Shaping a nanobody against 6-carboxy-5,6,7,8-tetrahydropterin synthase

The surface this nanobody covers on the bacterial enzyme 6-carboxy-5,6,7,8-tetrahydropterin synthase takes in a strand with a run of alanines, a neighbouring helix, and a loop carrying aspartate, histidine and tyrosine. All structures and outcomes here are computed from models of the interface, and none is measured.

The target sequence is: MPYELKIETAFAAAHNLLNYCGQCENLHGHNWKIEIYVQGSELDKSGMLIDFKILKDHTNTILDVLDHTYLNELPIFTDKSPSSELIAEYIFIELEKMLSELPVQVKKIVAWESEKAAASFFR

The starting nanobody is: QVQLQESGGGLVQAGGSLRLSCAASGNTSGIDDMGWYRQAPGKEREFVAGIRGDRTLYADSVKGRFTISRDNAKNTVYLQMNSLKPEDTAVYYCAAKDRSLFEDYWGQGTQVTVSS

Co-folded model of the target and the binder:
Amino acid sequence: MPYELKIETAFAAAHNLLNYCGQCENLHGHNWKIEIYVQGSELDKSGMLIDFKILKDHTNTILDVLDHTYLNELPIFTDKSPSSELIAEYIFIELEKMLSELPVQVKKIVAWESEKAAASFFR
Amino acid sequence: QVQLQESGGGLVQAGGSLRLSCAASGNTSGIDDMGWYRQAPGKEREFVAGIRGDRTLYADSVKGRFTISRDNAKNTVYLQMNSLKPEDTAVYYCAAKDRSLFEDYWGQGTQVTVSS
Repeated sequence: MPYELKIETAFAAAHNLLNYCGQCENLHGHNWKIEIYVQGSELDKSGMLIDFKILKDHTNTILDVLDHTYLNELPIFTDKSPSSELIAEYIFIELEKMLSELPVQVKKIVAWESEKAAASFFR
Repeated sequence: QVQLQESGGGLVQAGGSLRLSCAASGNTSGIDDMGWYRQAPGKEREFVAGIRGDRTLYADSVKGRFTISRDNAKNTVYLQMNSLKPEDTAVYYCAAKDRSLFEDYWGQGTQVTVSS
């Protein structure tokens, strides 16, 4: 697909990663940087794959569920450790649903848990 | 454009308290997300506390000692810092986000020094 759009944003949340060590179960608050890549072949009349404003609005709707929360308490992470991998996957799947009626595909979601460590989800 | 101005930093003995303030000015109508970060010499900037609507979030190292609050009428966020420790010594930065515009704003920082 010849066209790709990228947006970057962030959210803050706390999580812990269970089943590794009981005493290591402290909540960690940090800021995830999120990169969102979408792609497609067909531009609209204005020459856009998708309006960045629309893409940003959808992204904000998804991240509103996560932002400033304790992720382990969210129903979407019931019986799961809310790792950066699962955060990236969640954002991917939810954005895919929101774009399902448009000639635009989600290519990849990248969730950076630090400046040097990120997880991605893509098909 | 949004400008952030921190105040309230200074020198304090361990166990003491400080209250930081951050006033937002300019086109603030889209600002819903405000918070505090800190950076000690030789370390990366780290999240301290954040507030968005009715939600608050704290870094584990400050939870129970620091309290974030916001006065929406004044577009001002506060960080009440109690039971201060030498490891809390850092430059504290106010941050604000306009989520609809994907814009991040940062203050210039205020020094907090906690002596033993």

Residues are numbered sequentially along each chain, not by an antibody scheme. Every mutation is in the binder, and each variant is built from and compared with the best design so far.

What happens with R55→S and L57→P, both in CDR2? Predicted binding is much weaker, and the pair is dropped. In the starting design, R55 hydrogen-bonds to the backbone of target D64 and D67 and rests on H68, while L57 lies against target A12, A13, A14, H68 and Y70. The variant cannot be placed reliably on the target. Serine may be too short for those bonds, and proline may distort the backbone, but their effects cannot be separated.

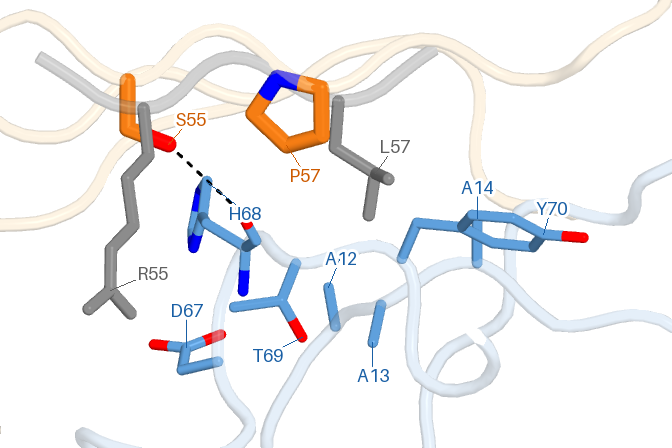
R55→S and L57→P near target A12 to A14 and D67 to Y70, with old side chains in gray, new ones in orange and target residues in blue. Only one of the repeated predictions is pictured each time, with dashes for its possible hydrogen bonds; some don't hold up in repeat predictions, and the text doesn't count them.

How does D33→S in CDR1 fare together with L57→F? It comes out behind in the prediction. Serine removes a negative charge close to target D67, which might be expected to help, but F57 lacks leucine's contacts with target A12 and A14. Binder F47 also leaves target A12, and binder R52 loses its salt bridge to target D67. The ring may fit poorly, though either mutation could be responsible.

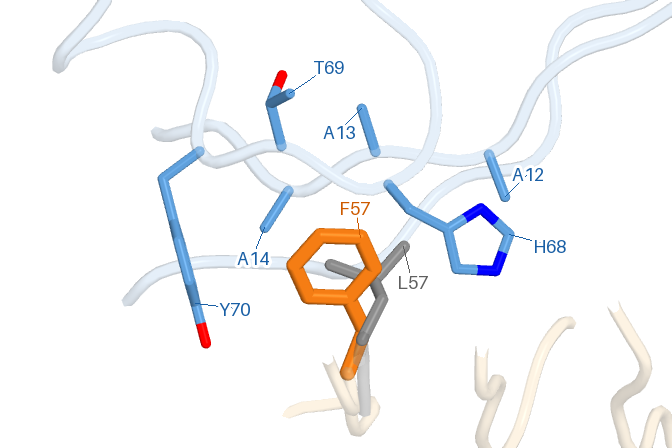
L57→F beside target A12 to A14 and H68 to Y70.

What does G50→R do in CDR2? It is predicted to impair binding. Glycine only grazes target H68, and arginine packs against it, but binder R52 stops packing against target D67. A long side chain here perhaps crowds its neighbours.

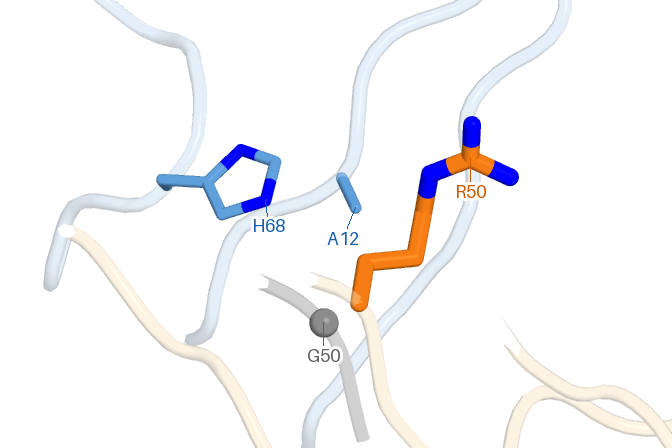
G50→R with target A12 and H68.

And R52→K, in the same loop? Predicted affinity increases, and this becomes the best design so far. Lysine does what arginine did, forming salt bridges with target D64 and D67 and lying against D67 and H68. The differences appear elsewhere: binder D33 now packs against target H68, and binder R99 hydrogen-bonds to the backbone of target A10, although binder D32 ends up near the like charge of target D67. The slimmer cation may let the surrounding loops settle more closely.

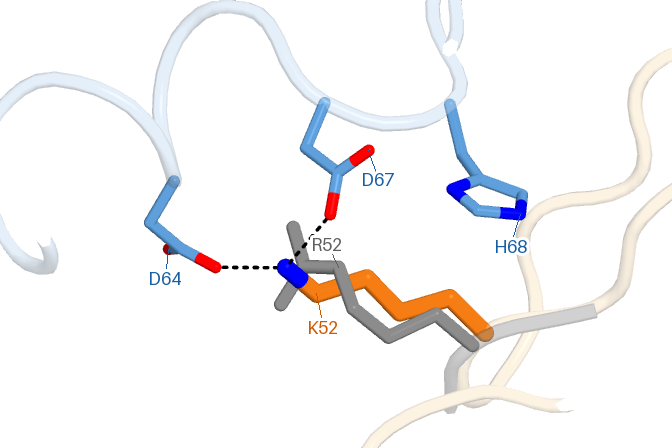
R52→K with target D64, D67 and H68.

With K52 carried forward, what is the effect of F102→M in CDR3? The result is a predicted loss. Phenylalanine spans the target's strand at I7, E8 and T9 and its helix at K56 and T59. Methionine keeps most of this but loses E8, which suggests that a flexible chain covers the site less well than a flat ring.

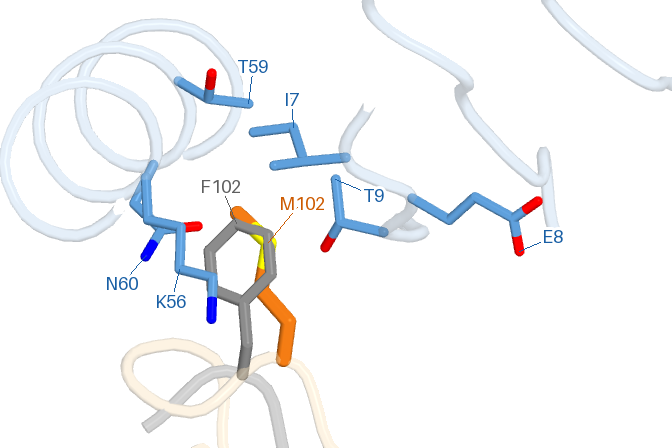
F102→M among target I7, E8, T9, K56, T59 and N60.

What comes of pairing L57→M with Y58→E in CDR2? Predicted affinity decreases sharply. M57 gives up target A12 and Y70, and position 58 trades a faint contact with target Y70 for one with G29. Binder R55 also loses its hydrogen bond to the backbone of target D64. CDR2 seems to sit less snugly, though neither mutation can be singled out.

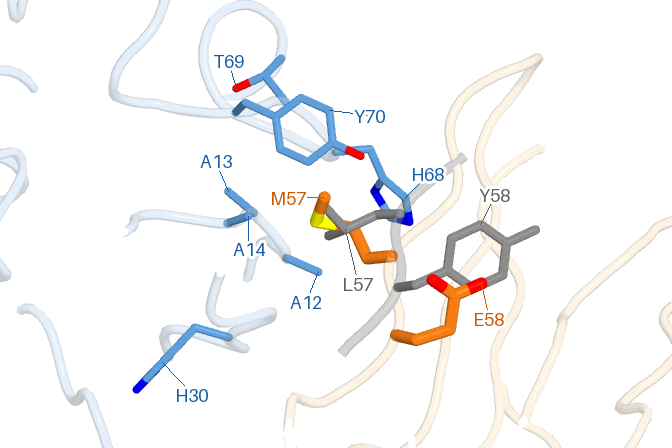
L57→M and Y58→E near target A12 to A14, H30 and H68 to Y70.

How about D32→R in CDR1 with G50→Q? This variant comes out far behind in the prediction. R32 removes a like charge near target D67 but finds no stable partner, while Q50 presses against target H68. Although new contacts form around target H28, G29 and N31, binder D33 leaves target H68 and binder K52 loses its salt bridge to target D64. As with arginine, a side chain at 50 may disturb position 52, but R32 could share the blame.

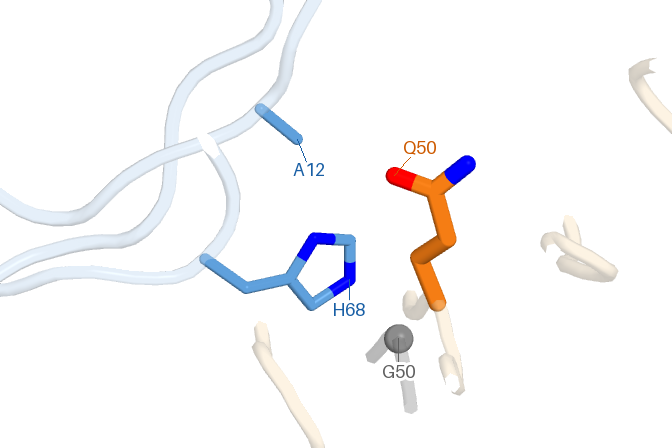
G50→Q with target A12 and H68.

What follows from T56→R in CDR2 and F102→G? A large predicted loss follows. Position 56 is at the margin before and after, just brushing target Y70. Glycine at 102 has no side chain to replace the ring's packing across the target's strand and helix, which is the likelier cause, though it is not tested alone.

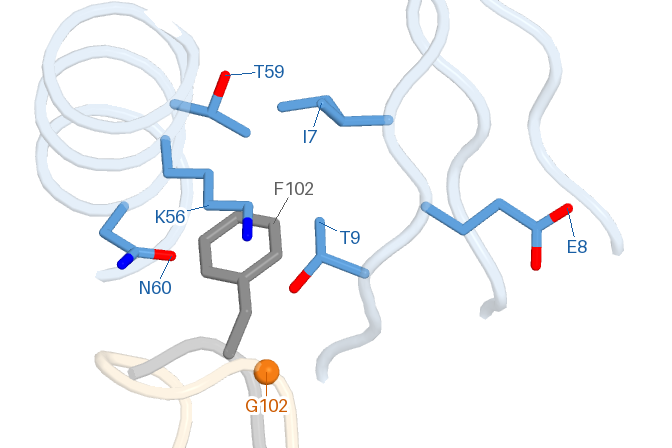
F102→G among target I7, E8, T9, K56, T59 and N60.

How does the design respond to K52→L? Predicted binding is far weaker, and no dependable bound arrangement emerges. Leucine cannot make lysine's salt bridges to target D64 and D67, so this acidic patch appears to need a positive partner.

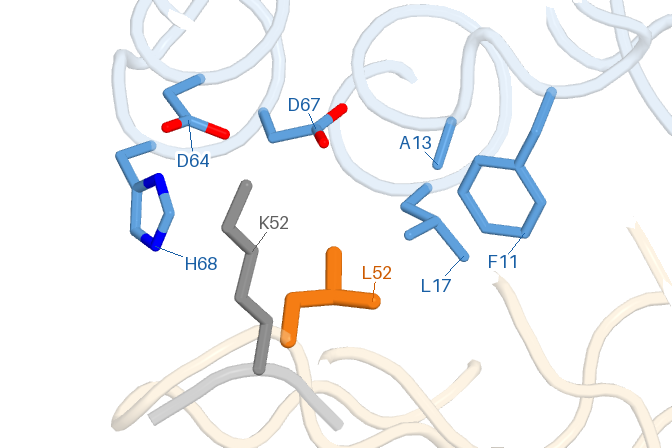
K52→L with target F11, A13, L17, D64, D67 and H68.

What about L57→W by itself? It is predicted to impair binding severely. The modelled complex is too uncertain to show new contacts. Leucine sits between the target's alanine run and its H68 and Y70, and tryptophan is plausibly too bulky for that space.

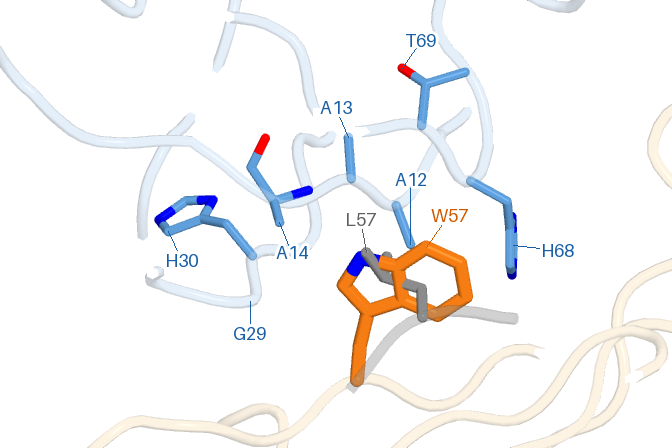
L57→W near target A12 to A14, G29, H30, H68 and T69.

Where does F102→E leave the design? It falls far behind in the prediction. Glutamate forms a salt bridge with target K56 but abandons I7, E8, T9 and T59. A charge pair apparently cannot repay the loss of broad packing.

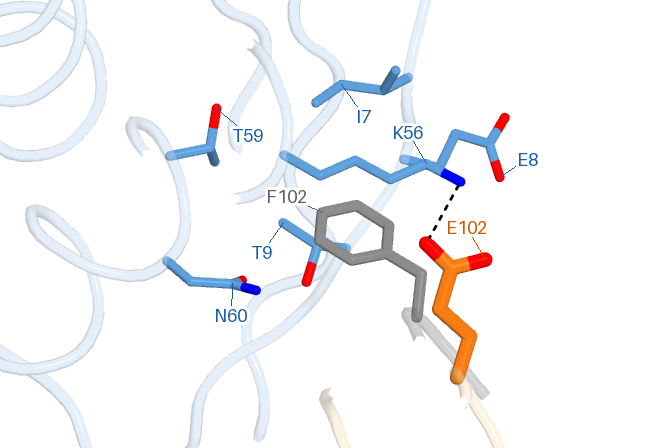
F102→E among target I7, E8, T9, K56, T59 and N60.

What if K52→R is combined with K97→E in CDR3? Predicted affinity decreases greatly, and the binder has no reliable placement. Before the change, K52 pairs with the target's aspartates and K97 only skims target A10. The starting design does find a placement with R52, so suspicion falls on E97, on top of undoing the earlier gain.

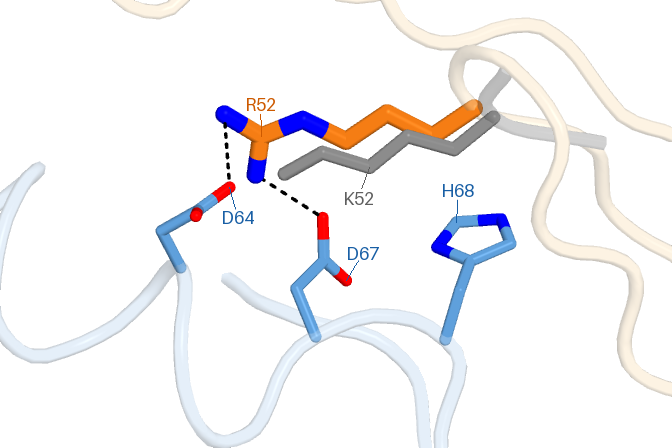
K52→R with target D64, D67 and H68.

What does K97→I do alone? It brings a large predicted loss, again without a trustworthy model of the complex. Lysine's marginal contact with target A10 does not explain this. One possibility is that K97 supports the shape of CDR3.

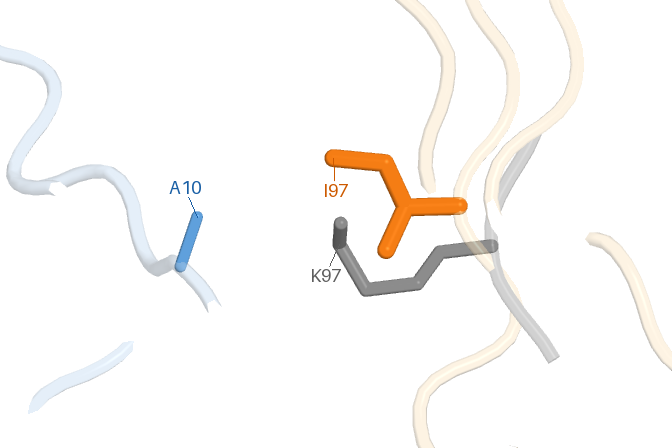
K97→I beside target A10.

How do D33→Y and K52→R work out together? Predicted binding is much weaker. Y33 still packs against target H68 and removes a like charge near D67. R52 keeps the salt bridges to target D64 and D67 and adds a hydrogen bond to the backbone of D67. These contacts do not account for the loss, although arginine has already trailed lysine at this position.

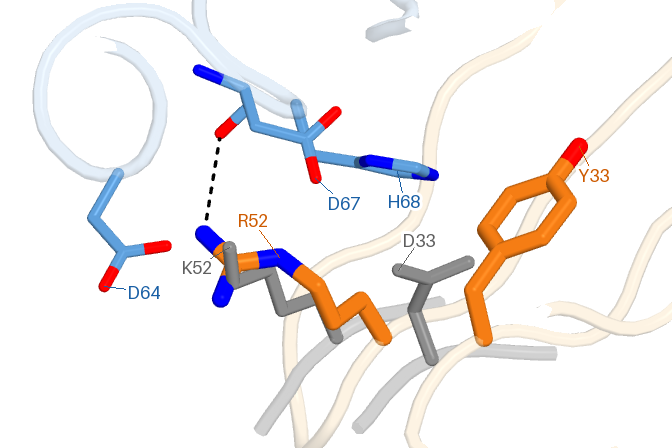
D33→Y and K52→R with target D64, D67 and H68.

What is the result of L57→V with F102→W? The pair is predicted to improve binding, and both join K52 in the best design so far. W102 keeps phenylalanine's contacts, reaches target N60 and hydrogen-bonds to the backbone of target E8, something a phenylalanine ring cannot do. V57 holds target A13, A14 and H68 while releasing A12 and Y70. Nearby, binder Y58 gains a backbone-to-backbone hydrogen bond with target G29, and binder F47 meets target N31. Either mutation, or both, could supply the gain.

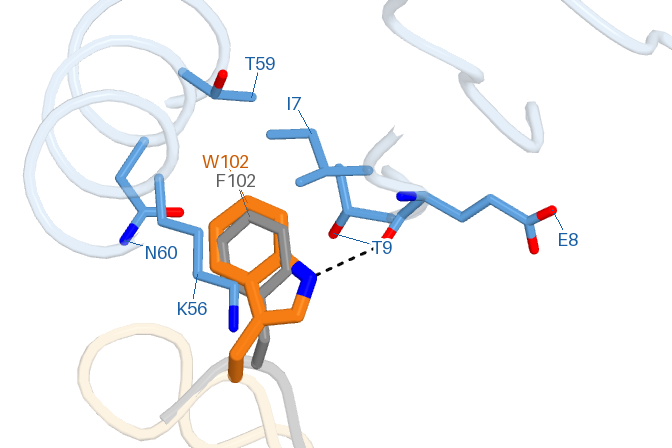
F102→W among target I7, E8, T9, K56, T59 and N60.

What happens with S100→G in CDR3? Predicted binding is essentially unchanged, and serine stays. Both residues make only glancing contact with target N60, so this side chain probably contributes little.

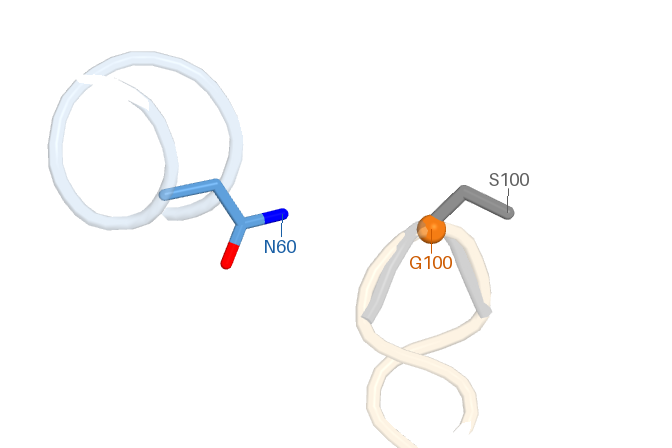
S100→G beside target N60.

How does K52→R fare alongside W102→F? It comes out far behind in the prediction. R52 keeps its salt bridges but no longer packs against target D67, F102 lacks the hydrogen bond to target E8, and binder D33 leaves target H68. This variant differs from the start only by V57, which suggests that valine alone does not explain the progress.

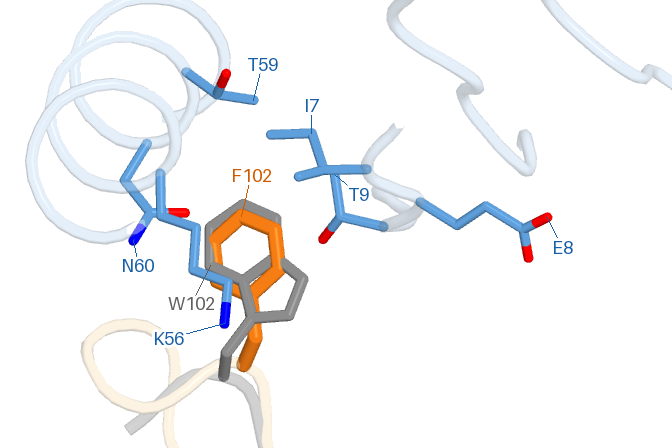
W102→F among target I7, E8, T9, K56, T59 and N60.

And what of R55→L? Predicted affinity decreases steeply. Leucine still touches target H68, but loses T69 and the hydrogen bonds to the backbone of target D64 and D67. Arginine's polar tip probably anchors CDR2 to this stretch in a way that a hydrocarbon cannot.

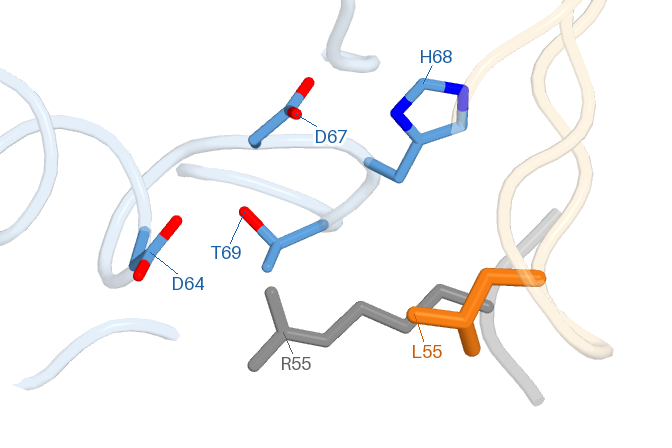
R55→L with target D64, D67, H68 and T69.

The best design overall carries R52→K, L57→V and F102→W. Its predicted binding is much stronger than that of the starting nanobody, and its interface is modelled with moderate confidence.

Its sequence is: QVQLQESGGGLVQAGGSLRLSCAASGNTSGIDDMGWYRQAPGKEREFVAGIKGDRTVYADSVKGRFTISRDNAKNTVYLQMNSLKPEDTAVYYCAAKDRSLWEDYWGQGTQVTVSS

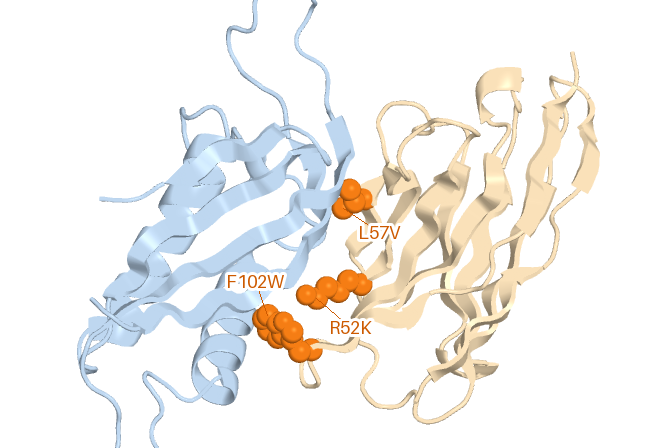
The whole final complex, with the target in pale blue, the binder in pale orange and the side chains that differ from the start as orange spheres.

What does this target want from a binder? The predictions favor an interface carried by binder positions 52, 55, 57 and 102. Facing target D64 and D67, they favor a positive charge at 52, lysine ahead of arginine, and an arginine at 55 to hydrogen-bond with the backbone. Against the target's alanine run, they favor a compact aliphatic residue at 57, valine or leucine. Across the strand and helix, they favor a large aromatic at 102, with tryptophan doing best in the company of V57.

The predictions also favor keeping binder G50 and K97, while position 100 accepts serine or glycine. They argue against leucine at 52 or 55, a bulky ring at 57, and a flexible, tiny or acidic residue at 102. Even the binder's like charges near target D67 offer no easy predicted gain: every variant that replaces D32 or D33 falls behind, though always alongside another mutation.